Designing a nanobody against an MmcQ/YjbR family protein

The surface this nanobody covers is built mostly from beta strands, with tryptophans and a methionine set among charged and polar side chains. It belongs to an MmcQ/YjbR family DNA-binding protein from Nocardioidaceae, of which the sequence here may be a single domain. All structures and effects described come from a prediction model, and real binding may differ.

Target: MLNRVVGGGWHDRLVSPSEPLSSHQVVEMSTTLPDVLLKEGVNWTNITFKGKGFAWVNHPENRAMIKAHHDERAALLATSPEVYEAGWATNSSAWVTVHLERADADEVFELLEEGWRMTATKKAIRALDESRG

Starting nanobody: QVQLQESGGGSVQAGGSLRLSCVASGSDVRLIDADWYRQAPGKQRELVAGITSGGVITYGDFVKGRFTISRDNAKNTVYLQMDSLKPEDTAVYYCAAVILEEDGTVDDYWGHGTQVTVSS

Here is the predicted structure of the unmutated complex.
Amino acid sequence: MLNRVVGGGWHDRLVSPSEPLSSHQVVEMSTTLPDVLLKEGVNWTNITFKGKGFAWVNHPENRAMIKAHHDERAALLATSPEVYEAGWATNSSAWVTVHLERADADEVFELLEEGWRMTATKKAIRALDESRG
Amino acid sequence: QVQLQESGGGSVQAGGSLRLSCVASGSDVRLIDADWYRQAPGKQRELVAGITSGGVITYGDFVKGRFTISRDNAKNTVYLQMDSLKPEDTAVYYCAAVILEEDGTVDDYWGHGTQVTVSS
């Protein structure tokens, strides 16, 4: 009998398949990533790796803005324009806007982790990779 | 340092129009959400209009179609077109914004305000 040790994933505890993803659930899933610190505003939460931001959520509008590579941002906009729209972009940084009510929770978590990897130290990234075997 | 500066205030007769501008200054500044608030003497500050980076717009109930908020991201500027002005619109108008910094941090900023005076 093969028993797999599976750590509790965010999606097993936070999101029902029949309900739209919420900005509060995005914040909660982001805290499963190492060294995430949250900065709270009146109507928003900024999601950071040790004070360097990689995501932002607007609670009243149920929207997220997540740091992404320019090529990955372009691909999301092309393949799922009903979910993703252009966020801010400069030559040095790019962000994708997510309509959370239309988004797939697993895909959003993948985006959050990618944003985290763009922002975290090499040591933190290695530690995460090693913790997953 | 990021600063918000309002302009376009002044005195106008009832029924007239004014256009307020709010410019965010600073290197590599990104307006995410922006709002106009107003405060008359002895009154609490109240929301006039808000606009998000995605273009979703909210107006205070008292606006009743008389004001229009808009933005120009290339200029880091938010506008408030105010038409059919009434004496009760007399107040200091403040720009407020949620701004994305180069390091990915986000903060709320407030301008110094611009006076709007509507005479009967």
């Amino acid at each position: 009998m093969l028993n797999r040790v599976v750590g509790g994933g965010w999606h097993d505890r936070l999101v029902s398949p029949s309900e739209p993803l919420s900005s509060h659930q995005v914040v909660e899933m982001s805290t499963t990533l190492p060294d995430v610190l949250l900065k709270e505003g009146v109507n928003w939460t900024n999601i950071t790796f040790k004070g360097k931001g990689f995501a932002w959520v607007n609670h009243p509008e149920n929207r997220a803005m997540i740091k992404a590579h320019h090529d990955e941002r372009a691909a999301l906009l092309a393949t799922s324009p009903e979910v993703y729209e252009a966020g801010w972009a400069t030559n040095s940084s790019a962000w994708v806007t997510v309509h959370l009510e239309r988004a797939d929770a697993d895909e959003v978590f993948e985006l959050l982790e990618e944003g985290w990897r763009m922002t975290a130290t090499k040591k933190a990234i290695r530690a995460l990779d090693e913790s997953r075997g | 340092q990021v600063q918000l500066q309002e302009s376009g205030g002044g005195s106008v007769q009832a029924g007239g129009s004014l256009r307020l501008s709010c410019v965010a200054s600073g290197s590599d500044v990104r307006l995410i959400d922006a709002d106009w608030y107003r405060q008359a003497p002895g009154k609490q500050r109240e929301l006039v209009a808000g606009i998000t980076s995605g273009g979703v717009i909210t107006y205070g109930d008292f606006v009743k179609g008389r004001f229009t908020i808009s933005r120009d991201n290339a200029k880091n500027t938010v506008y408030l077109q105010m038409d059919s002005l009434k004496p009760e619109d007399t107040a200091v108008y403040y720009c407020a914004a949620v701004i994305l910094e180069e390091d990915g941090t986000v903060d709320d900023y407030w301008g110094h305000g611009t006076q709007v005076t509507v005479s009967s």

Residues are numbered sequentially along each chain, not by an antibody scheme. The nanobody meets the target through its three binding loops, CDR1, CDR2 and CDR3. Each step makes substitutions in the best nanobody so far, called the reference, and is compared with it.

1. What happens with R30->M + V56->I + L100->F + G104->S? The variant ranks lower. In CDR1, M30 keeps the arginine's contact with target W88 and adds M65, while I56 in CDR2 rests on target E61 as valine did. In CDR3, F100 extends from target W95 to W88. S104 lies against target G53 and W95 but lacks the glycine's backbone hydrogen bond to target N46, and nanobody D103 loses its backbone bond to G53. The extra packing apparently cannot make up for these bonds.

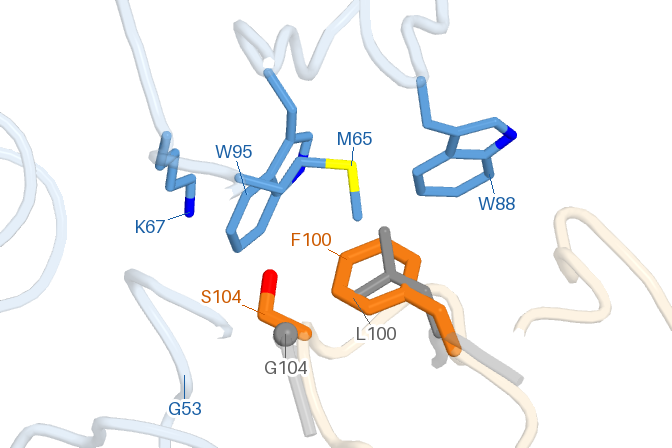
G104->S and L100->F near target G53, W88 and W95, with old side chains gray, new ones orange and target residues blue. Dashes in these pictures mark polar contacts in a single prediction; the text goes by what most predictions agree on, which may be fewer bonds.

2. How does CDR1 respond to I32->F + D33->R? The pair is predicted to diminish binding. F32 keeps the isoleucine's contacts with target W56 and M65 and also reaches W88. R33 turns a like-charge approach to target E61 into a salt bridge, but gives up the aspartate's hydrogen bond to target N58. Much of this looks helpful, so the contacts do not readily explain the result.

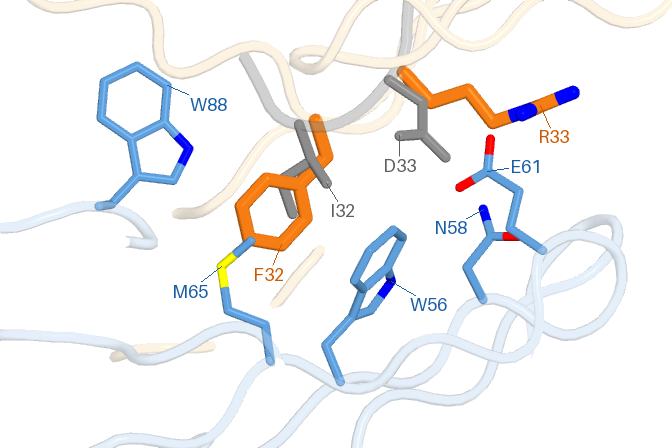
I32->F and D33->R with target W56, N58, E61, M65 and W88.

3. Where does R30->N + T52->S + D107->Y leave the design? It ranks higher and becomes the reference. N30 still lies against target W88, and S52 in CDR2 keeps the hydrogen bond to target E61 without the threonine's packing. In CDR3, Y107 replaces a salt bridge to target K39 with packing against that lysine, and nanobody T105 gains a hydrogen bond to the backbone of target G51. No single substitution can be credited, but the salt bridge appears dispensable.

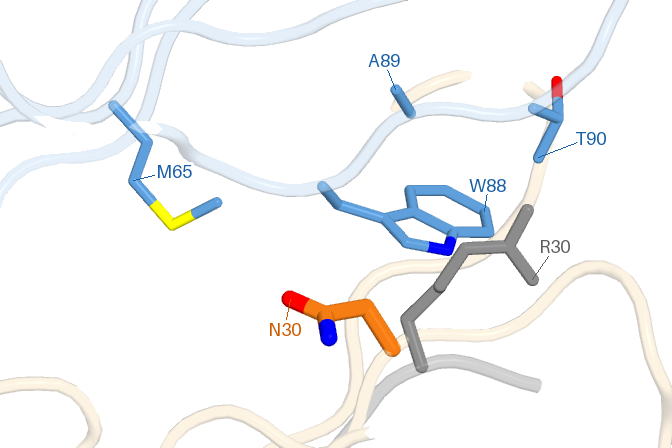
R30->N beside target M65, W88, A89 and T90.

4. What comes of D33->N + S52->H + V106->W? The calculation strongly disfavors it and cannot place the nanobody reliably. In the reference, D33 and S52 hydrogen-bond to target N58 and E61, respectively. V106, in CDR3, nestles against target W44, N46 and W56 while its backbone bonds to K39 and N46. Tryptophan may be too large for that space, though the other substitutions could contribute.

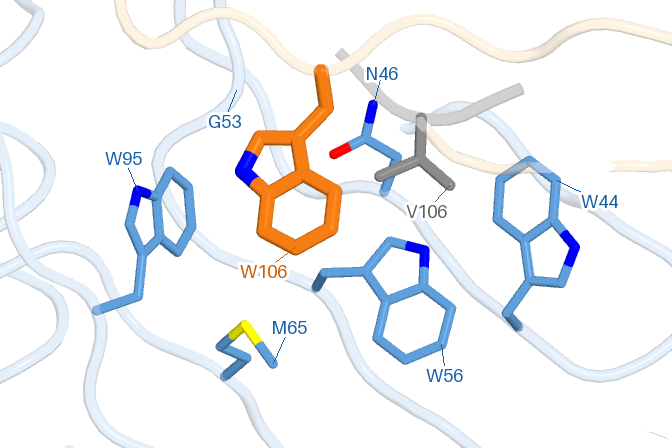
V106->W among target W44, N46, W56 and W95.

5. And V98->E + D103->L, both in CDR3? This variant ranks far lower, with no dependable binding geometry. V98 normally sits against target W44 and W56, where a glutamate would probably pay heavily for shedding water. Replacing D103 may also disturb its backbone pairing with target G53.

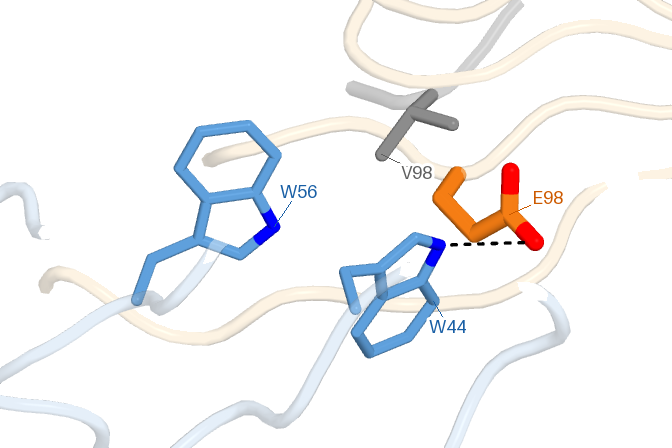
V98->E next to target W44 and W56.

6. What does the model make of G54->E + V98->W + G104->Q + V106->D? It predicts sharply diminished binding and leaves the nanobody's position uncertain. Nanobody G54, in CDR2, only grazes target E61 and R63 in the reference. The other substitutions put bulk or charge where the valines meet target W44 and W56, and remove the glycine that bonds to N46. Any of these could be damaging.

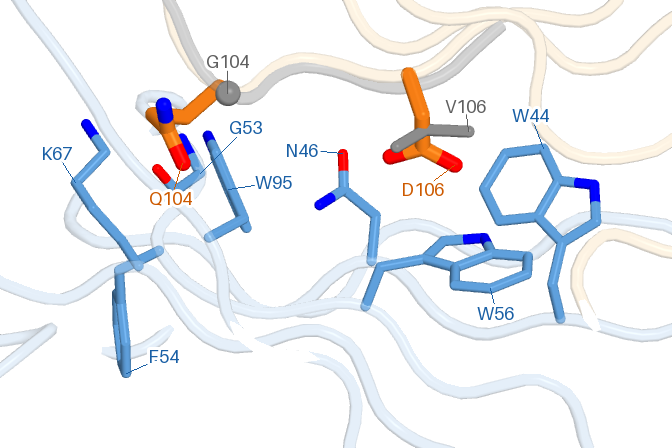
V106->D and G104->Q, overlaid on the reference pose, near target W44, N46, G53 and W56.

7. How does L100->F + V106->P fare? It is heavily disfavored by the calculation. F100 moves from the leucine's partners, target W88 and W95, to M65 and W88. P106 preserves the valine's packing and its bond to target K39, but proline has no amide hydrogen to donate, and the backbone bond to N46 disappears. So do the bonds from nanobody D103, G104 and T105 to target G53, N46 and G51, suggesting that this stretch of CDR3 works as a unit.

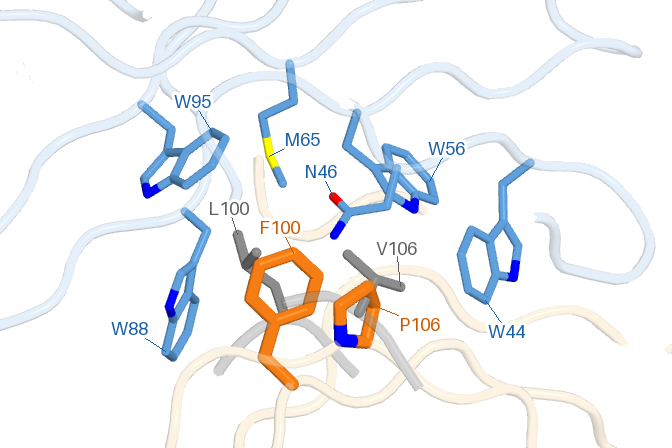
V106->P and L100->F with target W44, N46, W56, M65, W88 and W95.

8. What is the effect of D28->A + D103->P? The design ranks lower. In CDR1, D28 brushes target W88 and T90, and alanine brushes only W88. P103 exchanges the backbone pairing with target G53 for a backbone bond to K67, while nanobody E102 gains packing with W88 and a hydrogen bond to T90. The loop seems to settle into a less favorable arrangement.

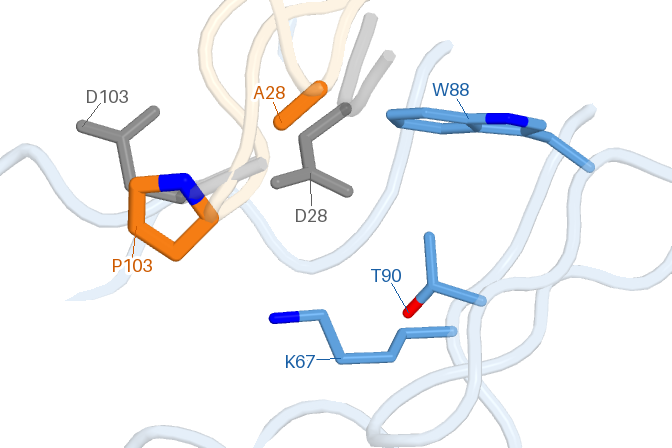
D103->P and D28->A near target K67, W88 and T90.

9. What follows from S53->K + L100->F + G104->A? Binding is predicted to diminish greatly, and the nanobody shifts on the target. In CDR2, K53 loses the serine's faint contact with target R63. F100 adds target T90 to W88 and W95, and A104 bonds through its backbone to K67 and W95 instead of N46. Nanobody D33 now meets target W56 but approaches the like-charged E61, and framework Y37 meets target V42. Meanwhile, nanobody D103, T105 and V106 lose their bonds to target G53, G51 and K39. Even a methyl group at 104 may be hard to accommodate, although it is not tested alone.

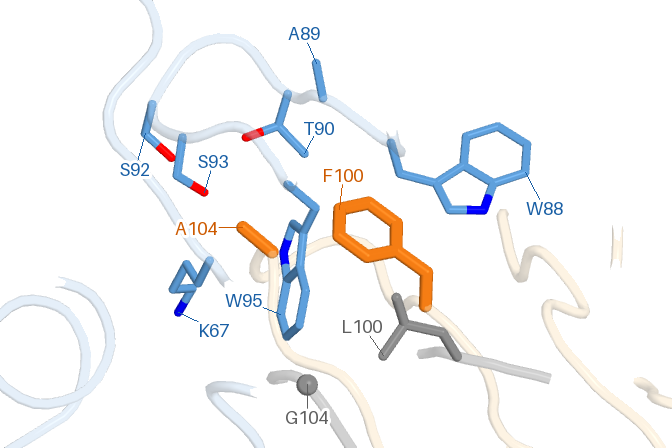
L100->F and G104->A with target K67, W88, T90 and W95.

10. What about V29->F + N30->Y in CDR1? The calculation favors the pair, which gives the new reference. F29, like the valine before it, only skims target W88. Y30 keeps the asparagine's contact with W88 and extends to M65. A broad aromatic ring suits that nonpolar patch and is a plausible source of the gain, though F29 may help too.

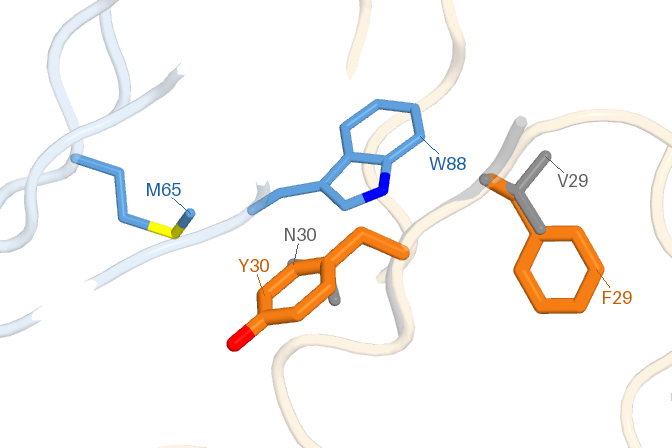
N30->Y and V29->F beside target M65 and W88.

11. How does E101->D + E102->D compare? Predicted binding is essentially unchanged, so the reference stays. Both CDR3 side chains keep their charge and their marginal contact with target W88. Nanobody T105 loses its hydrogen bond to target G51, which suggests that this bond contributes little.

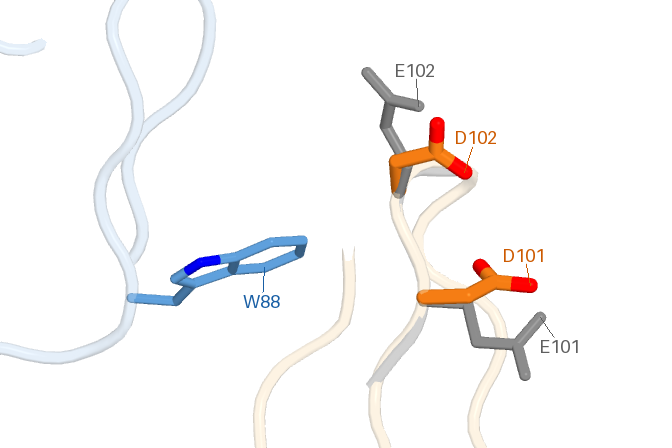
E101->D and E102->D near target W88.

12. What results from L100->Y + D103->E + G104->L? The variant ranks much lower, and the model finds no trustworthy placement. In the reference, L100 lies against target W88 and W95, while D103 and G104 make backbone bonds to G53 and N46. Enlarging all three side chains probably crowds this part of CDR3 or changes its shape.

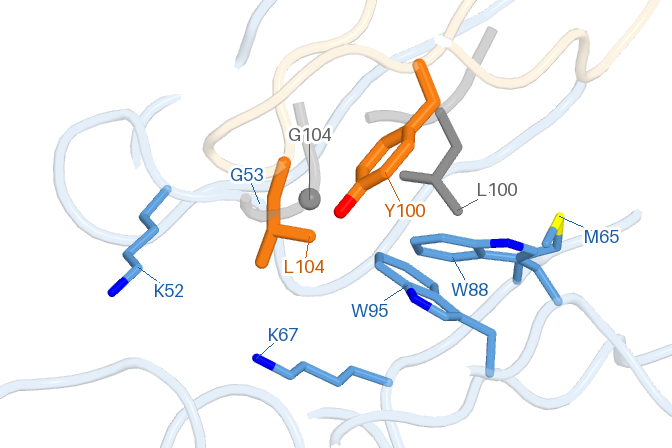
G104->L and L100->Y near target G53, K67, W88 and W95.

13. What does G55->K + T58->S + E101->D + T105->V do? It is predicted to boost binding and is carried forward as the reference. CDR2 positions 55 and 58 make no lasting target contact before or after, and 101 stays at the fringe of target W88. V105 trades the threonine's hydrogen bond to target G51 for packing against K39, whose long hydrocarbon stem suits a nonpolar neighbor. Nanobody S53 also gains a hydrogen bond to target E85, and I57 settles against E61. The gain could come from either loop.

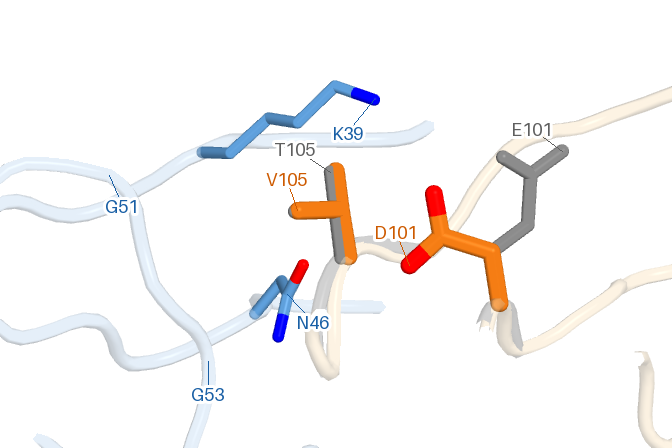
T105->V and E101->D with target K39, N46, G51 and G53.

14. How does Y30->L + S52->E + D108->Y turn out? It ranks far below the reference. L30 retains target M65 and W88 but misses G87, which the tyrosine now also covers. E52 replaces a slight contact with target R63 by placing a negative charge near E61. In CDR3, Y108 hardly reaches target W44, which the aspartate both hydrogen-bonds to and leans against. Nanobody I32 also loses target M65, D33 its salt bridge to R63, and S53 its bond to E85. Charge repulsion and the lost W44 contact are both plausible causes.

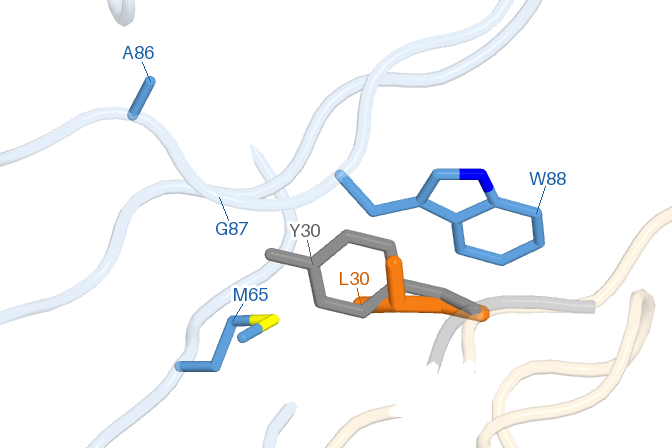
Y30->L beside target M65, G87 and W88.

15. What happens with Y30->R + V105->L + V106->L + Y107->N? The calculation disfavors it by a wide margin. R30 keeps only target W88 of the tyrosine's partners, and L105 exchanges packing against target K39 for glancing contacts. L106 preserves the valine's contacts, and N107 hydrogen-bonds to K39, which Y107 by now only brushes. Nanobody I32, D33 and S53 again lose their links to target M65, R63 and E85. Since both variants that replace Y30 show these losses, the tyrosine may help seat CDR1 and CDR2.

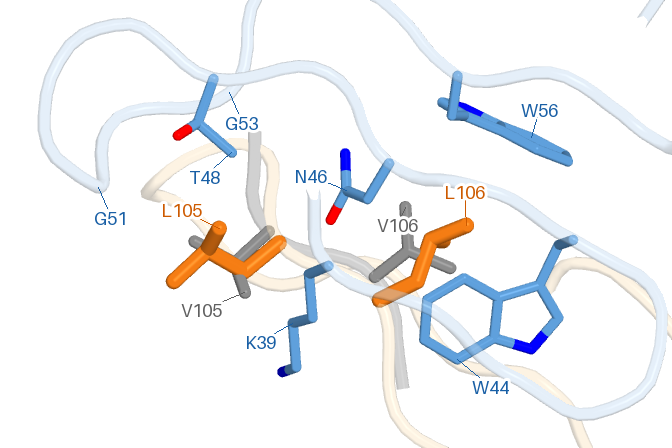
V106->L and V105->L among target K39, W44, N46 and W56.

The best design is the reference from step 13, which ranks far higher than the start and has a confidently predicted interface. It carries V29->F + R30->Y + T52->S + G55->K + T58->S + E101->D + T105->V + D107->Y.

Final nanobody: QVQLQESGGGSVQAGGSLRLSCVASGSDFYLIDADWYRQAPGKQRELVAGISSGKVISYGDFVKGRFTISRDNAKNTVYLQMDSLKPEDTAVYYCAAVILDEDGVVYDYWGHGTQVTVSS

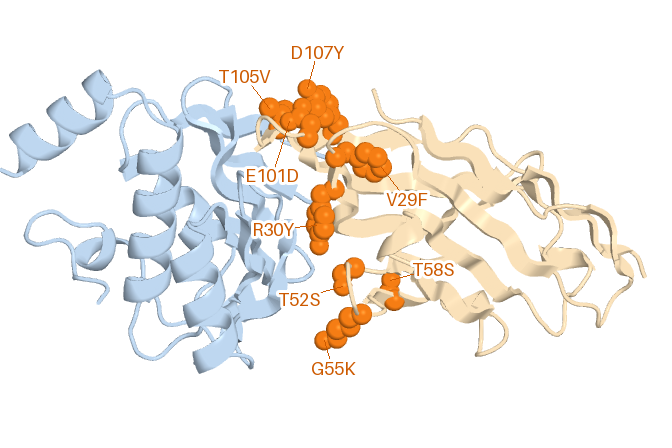
The final complex, with the target pale blue, the nanobody pale orange and side chains that differ from the start as orange spheres.

For this target, the predictions favor a CDR3 whose backbone bonds to target G53, N46 and K39 through nanobody D103, G104 and V106. They favor compact nonpolar side chains around it: V98 and V106 against target W44 and W56, L100 against W88 and W95, and V105 against K39, with D108 hydrogen-bonding to W44. In CDR1, they favor an aromatic Y30 over target M65, G87 and W88, an aliphatic I32 against W56 and M65, and an acidic D33 facing N58 and R63. In CDR2, they favor a small polar S53 beside target E85 and a nonpolar I57 against E61.

Every variant that replaces nanobody V98, L100, D103, G104 or V106 ranks lower, although the substitutions always come in groups and individual blame is uncertain. The predictions argue against bulk or charge at the valines facing the tryptophans, aromatic rings at 100, any side chain at 104, proline at 103 or 106, and an acid at 52 near target E61. They also suggest that new contacts seldom repay the loss of the CDR3 backbone bonds.